Substitutions in a nanobody designed against a bacterial NIPSNAP domain protein

The starting design is a 121-residue nanobody that sits against a mostly helical surface of its target, a bacterial NIPSNAP domain containing protein. All structures and binding effects described here are computed, and experiments would be needed to confirm them.

Target sequence: MFYEMRTYTVKIGKLANYIKLFEDVGLPIISKYSKLIGYWQTESGELNQVIHIWEYDSLDVRVKKRQQLYQDKRWLTDFIPLALPMLEKQESRILVPSSFSPIK

Starting binder sequence: QVQLQESGGGVVGPGGSLRLACAFSGRANGMRLEAWFRQTPGEERDFVAAIATGGSGASYGDFVEGRFTITRDNAKNTVNLQMNFLKPEDTADYYCAAIILDVDFQPKMYWGQGTQVTVSS

Folding the sequences together gives this model.
């Protein structure tokens, strides 16, 4: 399995709004394409961040699923135009699990 | 890099109409959404309308109440906002925006410089 860890820095004062918009609008849509492993906000260190991890069978599957997501009308017109302006920064890392990892 | 240029702003009386245009130039590979936002002094930008690139599919902010229509002209590479039945509350700077995916499918938002709309008696 391949995993993608996405780290978003949210504008000061917008973190709760961002998480609520994702729960109410974004998550029902993206769940049709991608499997969520976990969704966190930072408690210390770099604040105003959300960290979320997604599981894919392969990197090719990730490409196909994300292409399908960004062709989904509701994602594009109902979630993205409200969500993206709240973000300062978006980072992504592809993770390959070690054989001893509980999630692999 | 994509560049966005708004036009069509101006002064109009209540109940009047204006048509805003946003011209896109430069690199637009991966564009998925074009949108309009508006901003009054001291407030955050409000979502006005969005249209999915290359397809049907539009959404509008609640305050639009059927008065505005977003359309895309693929031949001219423009996105237009037809604004009808304008109210004084619609007075704002109007910004067009584009959402473009990079090679890693990360969305980035690009903004124009804005065009002023004033609705006054």
């Amino acid at each position: 399995m391949f995993y993608e860890m996405r780290t978003y820095t949210v504008k000061i004062g917008k973190l709760a709004n961002y998480i609520k918009l994702f729960e109410d609008v974004g998550l029902p849509i993206i769940s049709k394409y991608s499997k969520l492993i976990g969704y966190w906000q930072t408690e210390s260190g770099e604040l105003n961040q959300v960290i979320h991890i997604w599981e894919y069978d392969s990197l090719d599957v990730r490409v196909k699923k994300r292409q399908q997501l960004y062709q989904d009308k509701r994602w594009l017109t109902d979630f993205i135009p409200l969500a993206l302006p709240m973000l300062e920064k978006q980072e992504s890392r592809i993770l390959v699990p070690s054989s001893f990892s509980p999630i692999k | 890099q994509v560049q966005l240029q708004e036009s069509g702003g101006g002064v109009v009386g209540p109940g009047g109409s204006l048509r805003l245009a946003c011209a896109f130039s430069g690199r637009a590979n991966g564009m998925r959404l074009e949108a309009w936002f508006r901003q009054t002094p001291g407030e955050e930008r409000d979502f006005v309308a969005a249209i999915a690139t290359g397809g049907s599919g539009a959404s509008y902010g609640d305050f639009v109440e059927g008065r505005f229509t977003i359309t895309r002209d693929n031949a001219k590479n423009t996105v237009n906002l037809q604004m009808n039945f304008l109210k004084p509350e619609d007075t704002a700077d109007y910004y067009c925006a584009a959402i473009i995916l990079d090679v890693d499918f990360q969305p980035k938002m690009y903004w124009g410089q804005g065009t002023q709309v004033t609705v006054s008696s």

Residues are numbered sequentially along each chain, without an antibody numbering scheme. The binder uses its framework and all three binding loops, CDR1 to CDR3. Leu33 in CDR1, Ala50 in CDR2, Ile99 and Met109 in CDR3, and framework Phe37 and Phe47 cover a hydrophobic patch formed by target Leu76, Ile80, Pro81, Leu82, Leu84 and Pro85. CDR3 extends over target Tyr70 toward Arg62 and Arg66, while binder Glu44 forms a salt bridge with target Lys14. Each variant is compared with the reference, the best design so far, beginning with this one.

Introducing arginine 32 to tyrosine, aspartate 104 to lysine and glutamine 106 to leucine into the binder leaves its predicted affinity about unchanged. In CDR1, Arg32 only grazes the target, whereas Tyr32 hydrogen bonds to the backbone of target Tyr70 and rests against Tyr70, Leu76 and Ile80. In CDR3, Lys104 keeps the backbone hydrogen bond to target Arg62, and Leu106 meets target Ser92. The added contacts bring no net benefit, and the reference stands.

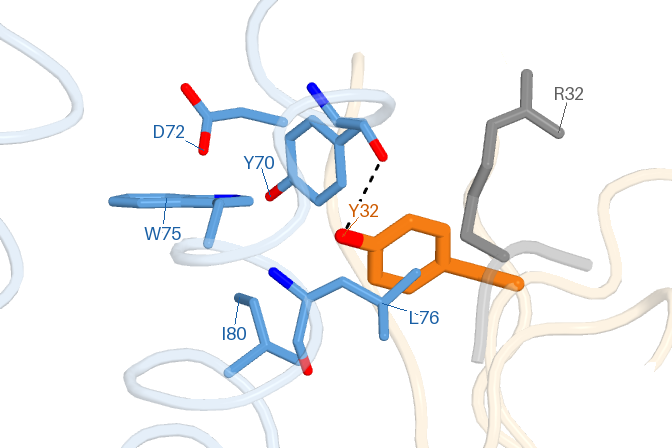
Arginine 32 to tyrosine, with the old side chain in gray, the new one in orange and target residues including Tyr70, Leu76 and Ile80 in blue. Each close-up shows one of several predicted models, with close polar atoms joined by dashes; the text goes by what most predictions agree on, which may be fewer bonds.

Changing leucine 101 and methionine 109 to isoleucine is predicted to impair binding. Within CDR3, Ile101 still touches target Tyr70, but Ile109 reaches only target Leu84, where methionine spans Leu84 and Pro85. The shorter reach may be responsible, although neither substitution is tested alone.

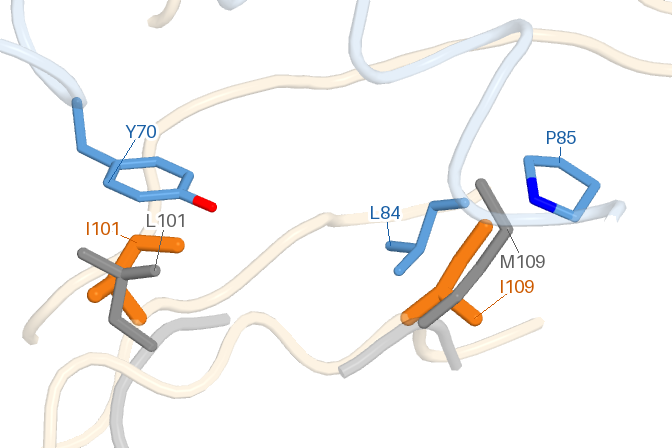
Methionine 109 and leucine 101 to isoleucine, beside target Tyr70, Leu84 and Pro85.

As for aspartate 104 to tyrosine with phenylalanine 105 to histidine, the binder is predicted to bind about as well as before. Tyr104 loses the backbone hydrogen bond to target Arg62. His105 preserves the phenylalanine's contacts with target Val63 and Arg66 and exchanges packing against Gln67 for a hydrogen bond, suggesting that a polar ring can serve here.

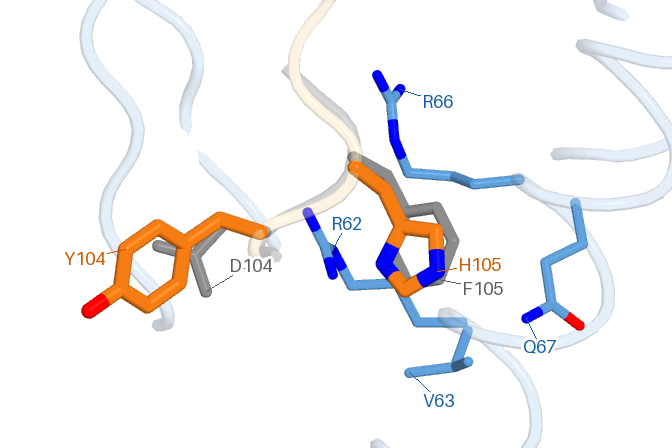
Phenylalanine 105 to histidine and aspartate 104 to tyrosine, with target Arg62, Val63, Arg66 and Gln67.

Introducing leucine 33 to tyrosine and leucine 101 to methionine greatly decreases predicted affinity. In the reference, Leu33 lies against target Leu76 and Pro81, and Leu101 against target Tyr70. The variant cannot be placed reliably on the target, so crowding by the larger tyrosine is only a conjecture.

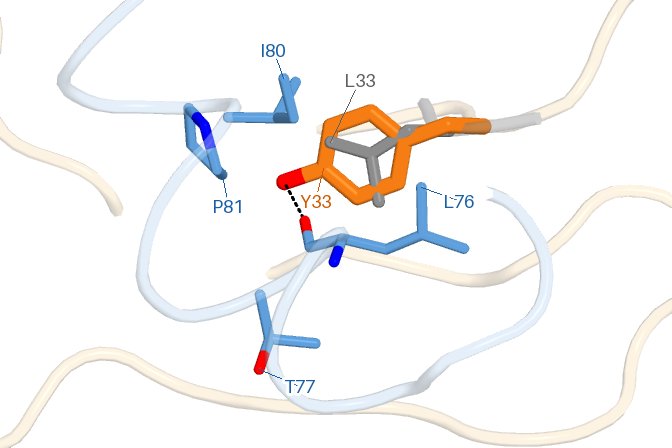
Leucine 33 to tyrosine, near target Leu76, Thr77, Ile80 and Pro81.

Changing leucine 101 and glutamine 106 to phenylalanine is expected to weaken binding. Phe101 touches target Leu76 as well as Tyr70, and Phe106 lies along target Gln90, Glu91 and Ser92, where glutamine makes little contact. Binder Ser56 also gains a hydrogen bond to target Lys73. These gains leave the decline unexplained.

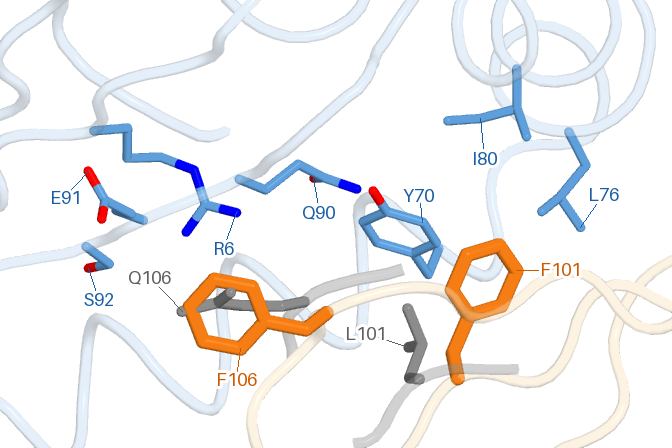
Glutamine 106 and leucine 101 to phenylalanine, with target Tyr70, Leu76, Gln90, Glu91 and Ser92.

With leucine 33 to arginine, isoleucine 99 to asparagine and leucine 101 to methionine, the binder ends up with far worse predicted binding. No dependable binding geometry emerges. Leu33 normally covers target Leu76 and Pro81, and Ile99 covers target Ile80 and Leu84, so a plausible cause is the cost of burying charged or polar groups against nonpolar ones.

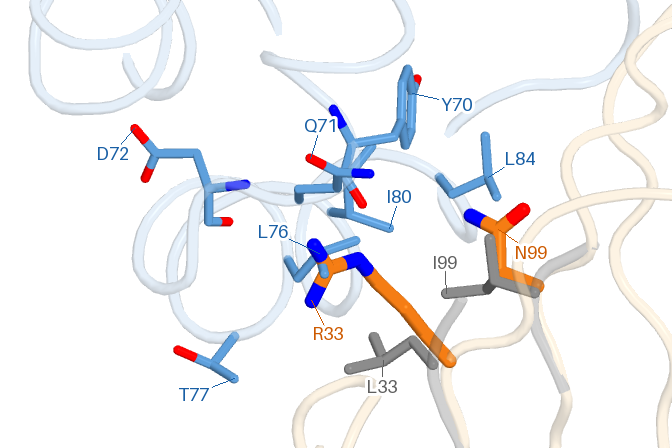
Leucine 33 to arginine and isoleucine 99 to asparagine, with the variant superimposed on the reference pose near target Leu76, Ile80 and Leu84.

Introducing proline 107 to methionine and methionine 109 to valine decreases computed affinity. Met107 retains the proline's backbone hydrogen bond to target Gln90 and reaches target Ile80, against which binder Ile99 no longer packs. Val109, like isoleucine before it, misses target Pro85. Either the altered packing or the loss of proline's rigidity in CDR3 could contribute.

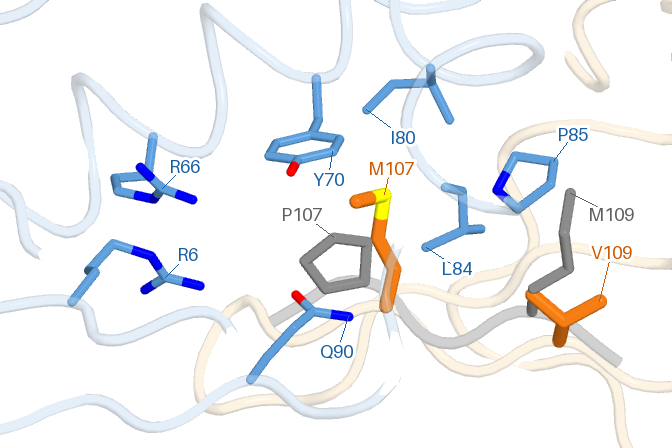
Proline 107 to methionine and methionine 109 to valine, among target Tyr70, Ile80, Leu84, Pro85 and Gln90.

Changing leucine 33 to isoleucine and serine 59 to tyrosine is predicted to impair binding severely. Ile33 keeps target Leu76 but loses Pro81. In CDR2, Tyr59 spreads across target Lys73, Leu76 and Thr77 but gives up the serine's hydrogen bond to the Thr77 backbone. The broader contact apparently does not make up for what is lost.

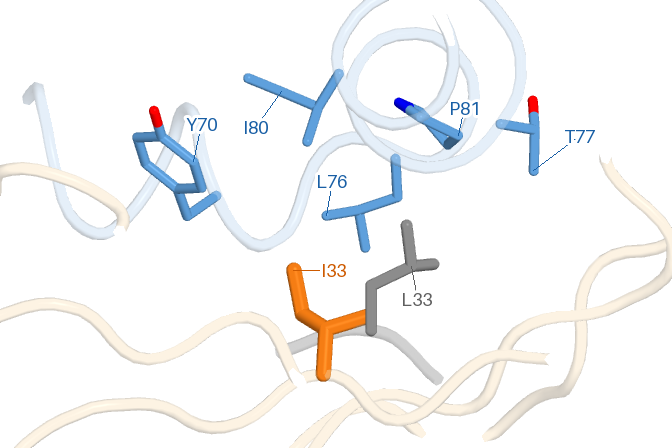
Leucine 33 to isoleucine, beside target Leu76, Thr77, Ile80 and Pro81.

As for phenylalanine 105 to proline with proline 107 to aspartate, the binder is predicted to bind worse. Pro105 leaves target Val63, Arg66 and Gln67 for Arg6, Glu91 and Ser92, and Asp107 hydrogen bonds to target Tyr70 instead of packing against it. Binder Asp104 gains a salt bridge with target Arg6 but approaches the similarly charged target Glu4. The loss of packing along the helix may outweigh the new polar contacts.

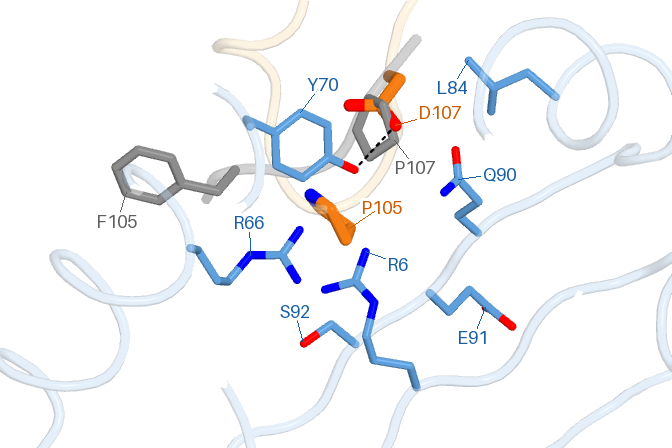
Proline 107 to aspartate and phenylalanine 105 to proline, with target Arg6, Arg66, Tyr70, Leu84 and Gln90.

Introducing asparagine 29 to aspartate and serine 56 to aspartate increases predicted affinity. Ser56 in CDR2 has no stable partner, whereas Asp56 forms a salt bridge with target Lys73. Position 29 in CDR1 makes no lasting contact in either form, so the charge pair is the likelier explanation, though it is not isolated. Both substitutions enter the reference.

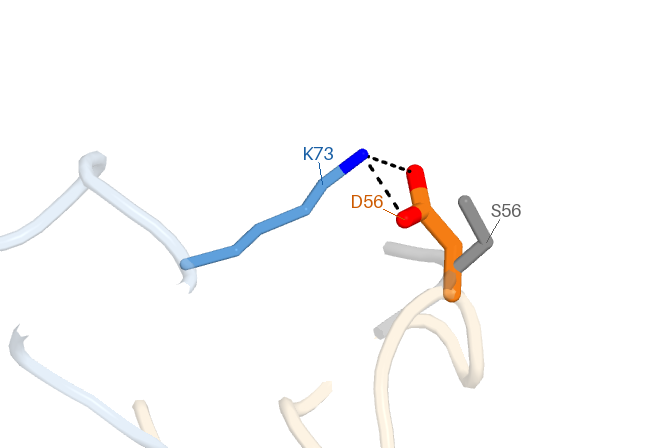
Serine 56 to aspartate, beside target Lys73.

Changing aspartate 56 to isoleucine and methionine 109 to phenylalanine is expected to weaken binding greatly. Isoleucine cannot form the salt bridge with target Lys73, and a rigid ring may fit poorly where methionine rests on target Pro85. The variant's placement is too uncertain to test either explanation.

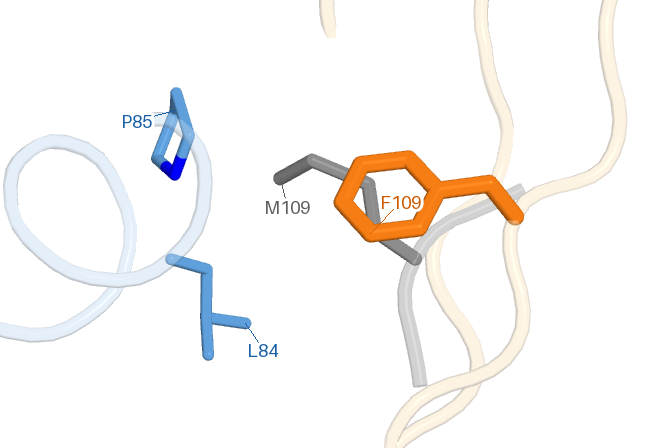
Methionine 109 to phenylalanine, near target Leu84 and Pro85.

With arginine 32 to valine and glycine 57 to arginine, the binder ends up with better predicted binding. Val32 keeps the contact with target Leu76 that arginine makes in the reference. In CDR2, Gly57 only brushes target Thr77, whereas Arg57 lies along Lys73, Arg74 and Thr77, hydrogen bonds to Thr77 and forms a salt bridge with Asp78. Its long chain and charged tip plausibly account for the gain, despite the loss of the hydrogen bond between binder Pro107 and target Gln90. This variant becomes the reference.

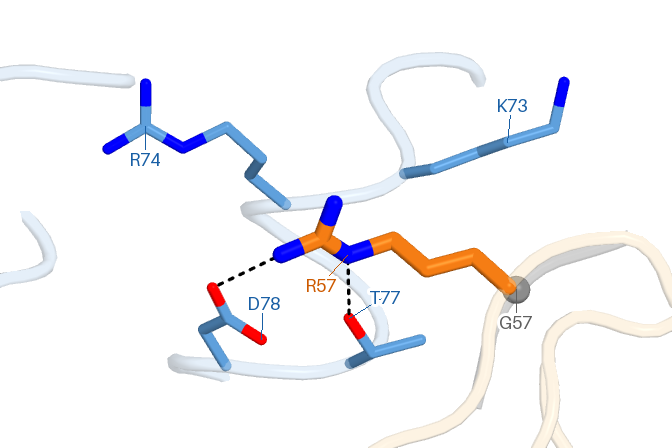
Glycine 57 to arginine, with target Lys73, Arg74, Thr77 and Asp78.

Introducing leucine 33 to histidine and arginine 57 to tryptophan sharply decreases computed affinity. His33 hydrogen bonds to the backbone of target Leu76 but loses Thr77 and Pro81. Trp57 still lies on the helix, without the hydrogen bond to target Thr77 or the salt bridge with Asp78, and binder Ile99 loses target Leu84. Disruption of both the hydrophobic patch and its polar rim could explain the size of the drop.

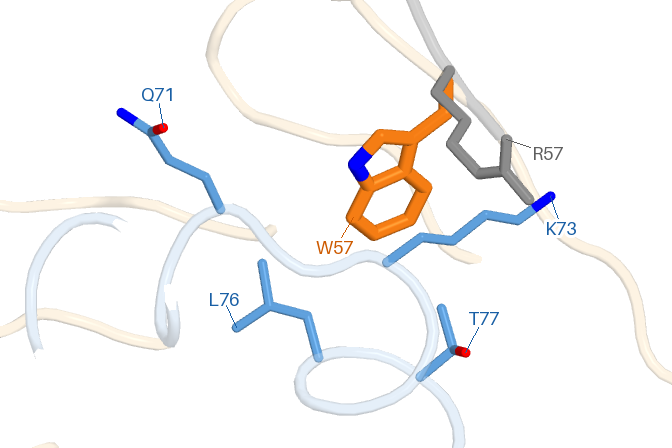
Arginine 57 to tryptophan, with the reference binder superimposed on the new pose near target Lys73, Leu76 and Thr77.

Changing aspartate 102 to glycine, valine 103 to proline and methionine 109 to leucine is predicted to make little difference to binding. CDR3 positions 102 and 103 have no persistent target contact before or after. Leu109 preserves the contact with target Pro85, which may be why it is tolerated, and binder Asp104 gains a backbone hydrogen bond to target Arg66. The reference is retained.

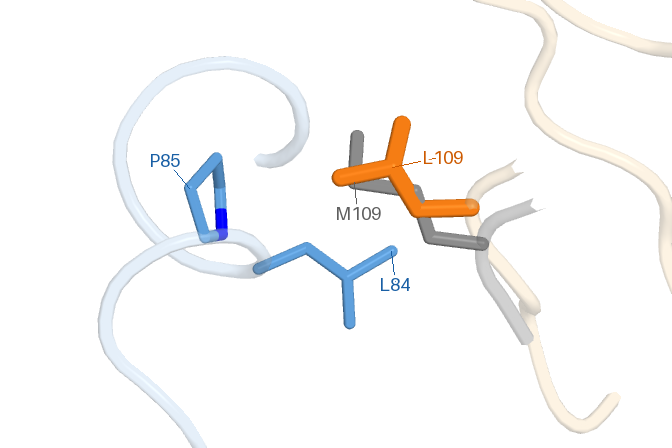
Methionine 109 to leucine, beside target Leu84 and Pro85.

As for leucine 33 to valine, arginine 57 to tyrosine and phenylalanine 105 to histidine, the binder is expected to bind about as well as before. Val33 reaches only target Leu76, Tyr57 keeps the arginine's packing without its polar bonds, and His105 retains only the backbone hydrogen bond to target Arg66. Binder Ala50 and Ile99 pick up target Thr77 and Pro81, respectively, perhaps offsetting these losses. None of the substitutions is carried forward.

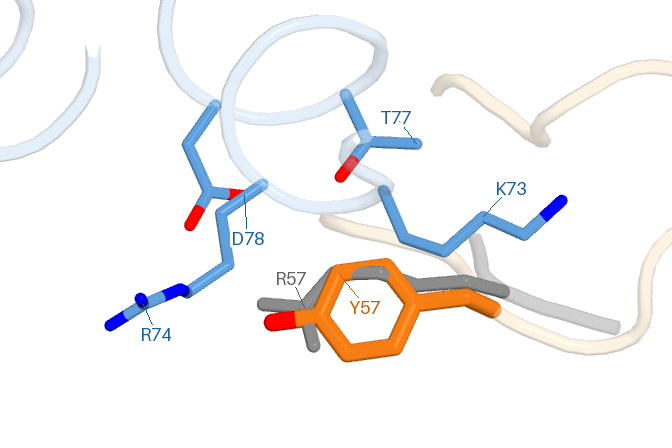
Arginine 57 to tyrosine, with target Lys73, Arg74, Thr77 and Asp78.

Introducing glycine 54 to aspartate and glutamine 106 to isoleucine leaves predicted affinity essentially unchanged. Asp54 gives a previously unengaged CDR2 position a salt bridge with target Lys73. Ile106 trades a hydrogen bond to target Arg6 for packing against Gln90, and binder Asp104 and Pro107 regain backbone hydrogen bonds to target Arg62 and Gln90. Gains and losses may cancel, and the reference stands.

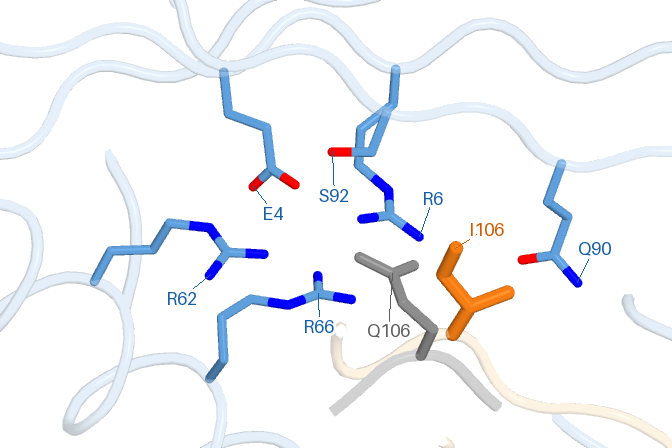
Glutamine 106 to isoleucine, among target Arg6, Arg62, Gln90 and Ser92.

Changing arginine 57 to asparagine, alanine 58 to tyrosine and phenylalanine 105 to asparagine is predicted to impair binding. Asn57 reaches only target Lys73, and Tyr58, like alanine, makes only marginal contact with target Thr77. Asn105 keeps the backbone hydrogen bond to target Arg66 but none of the ring's packing. Both asparagines seem too small to cover the surfaces they inherit.

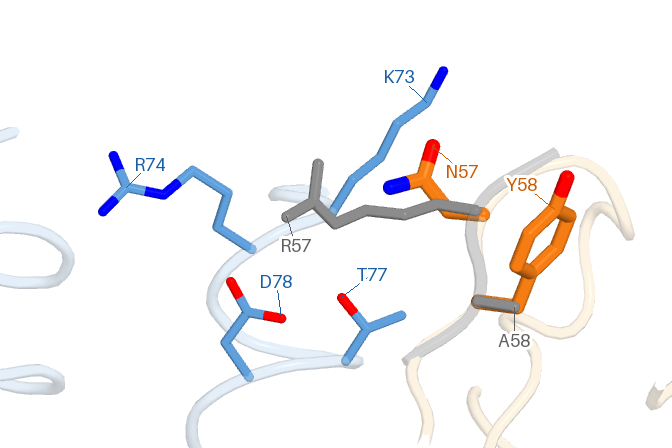
Arginine 57 to asparagine and alanine 58 to tyrosine, near target Lys73, Arg74, Thr77 and Asp78.

With glycine 54 to aspartate, isoleucine 99 to valine and aspartate 102 to glycine, the binder is predicted to bind better. Asp54 again pairs with target Lys73, Val99 maintains the packing against target Ile80 and Leu84, and position 102 still has no stable partner. Binder Phe105 exchanges target Val63 for Tyr70, and Asp104 gains a backbone hydrogen bond to target Arg66. Asp54 and Gly102 each appear in an earlier neutral variant, so the gain may depend on Val99 or on the combination. All three enter the reference.

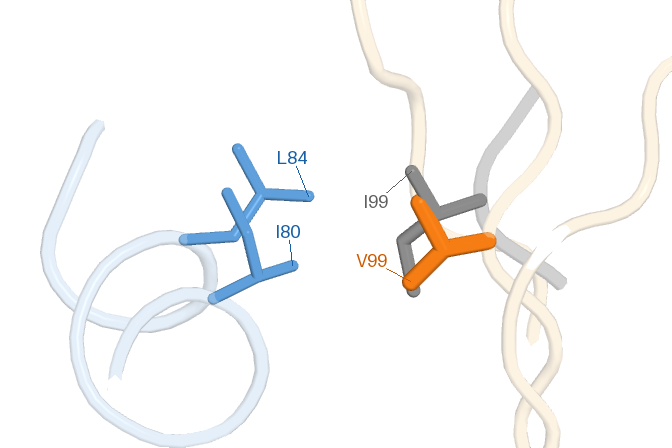
Isoleucine 99 to valine, beside target Ile80 and Leu84.

Introducing aspartate 54 to glutamine and serine 59 to asparagine leaves computed affinity about the same. Gln54 loses the salt bridge and only skims target Lys73, suggesting that this charge pair is dispensable. Asn59 preserves the serine's packing against target Thr77 and the hydrogen bond to its backbone. The reference is unchanged.

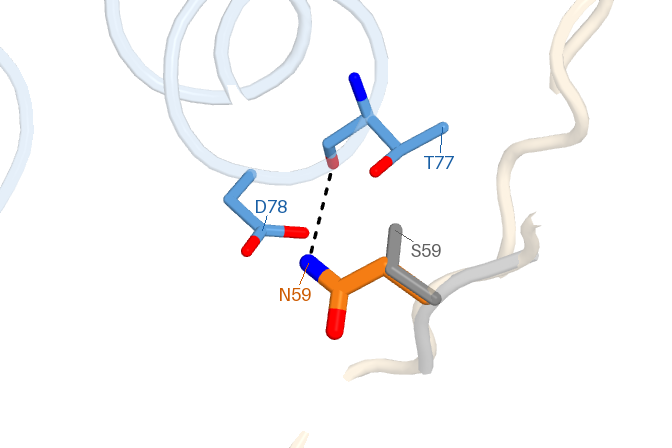
Serine 59 to asparagine, with target Thr77 and Asp78.

The best design overall differs from the start by Asp29, Val32, Asp54, Asp56, Arg57, Val99 and Gly102. It is predicted to bind far better than the starting design, and its interface is modelled with confidence.

Final binder sequence: QVQLQESGGGVVGPGGSLRLACAFSGRADGMVLEAWFRQTPGEERDFVAAIATDGDRASYGDFVEGRFTITRDNAKNTVNLQMNFLKPEDTADYYCAAVILGVDFQPKMYWGQGTQVTVSS

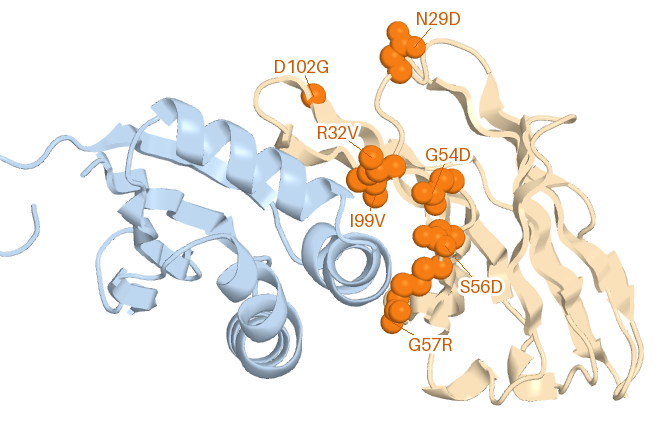
The final complex, with the target in pale blue, the binder in pale orange and the side chains that differ from the start as orange spheres.

The predictions favor a binder that covers the hydrophobic patch between target Leu76 and Pro85 with framework Phe37 and Phe47 and with aliphatic side chains of moderate size: leucine or possibly valine at 33, valine or isoleucine at 99, and methionine or leucine at 109, reaching target Pro85. Elsewhere in CDR3 they favor Leu101 and Pro107 against target Tyr70, and phenylalanine or histidine at 105 beside target Arg66.

At the polar rim, they favor an aspartate in CDR2 near target Lys73, a long side chain at 57 lying across target Lys73, Arg74 and Thr77, and a small hydrogen-bonding residue at 59. Arginine at 57 also reaches target Asp78, and binder Glu44 keeps its salt bridge with target Lys14. Since all substitutions come in combinations, the cautions are tentative, but the predictions disfavor aromatic or charged residues at 33, isoleucine, valine or phenylalanine at 109, and replacement of Leu101 or Pro107. Adding bulk to gain contacts does not reliably improve predicted binding.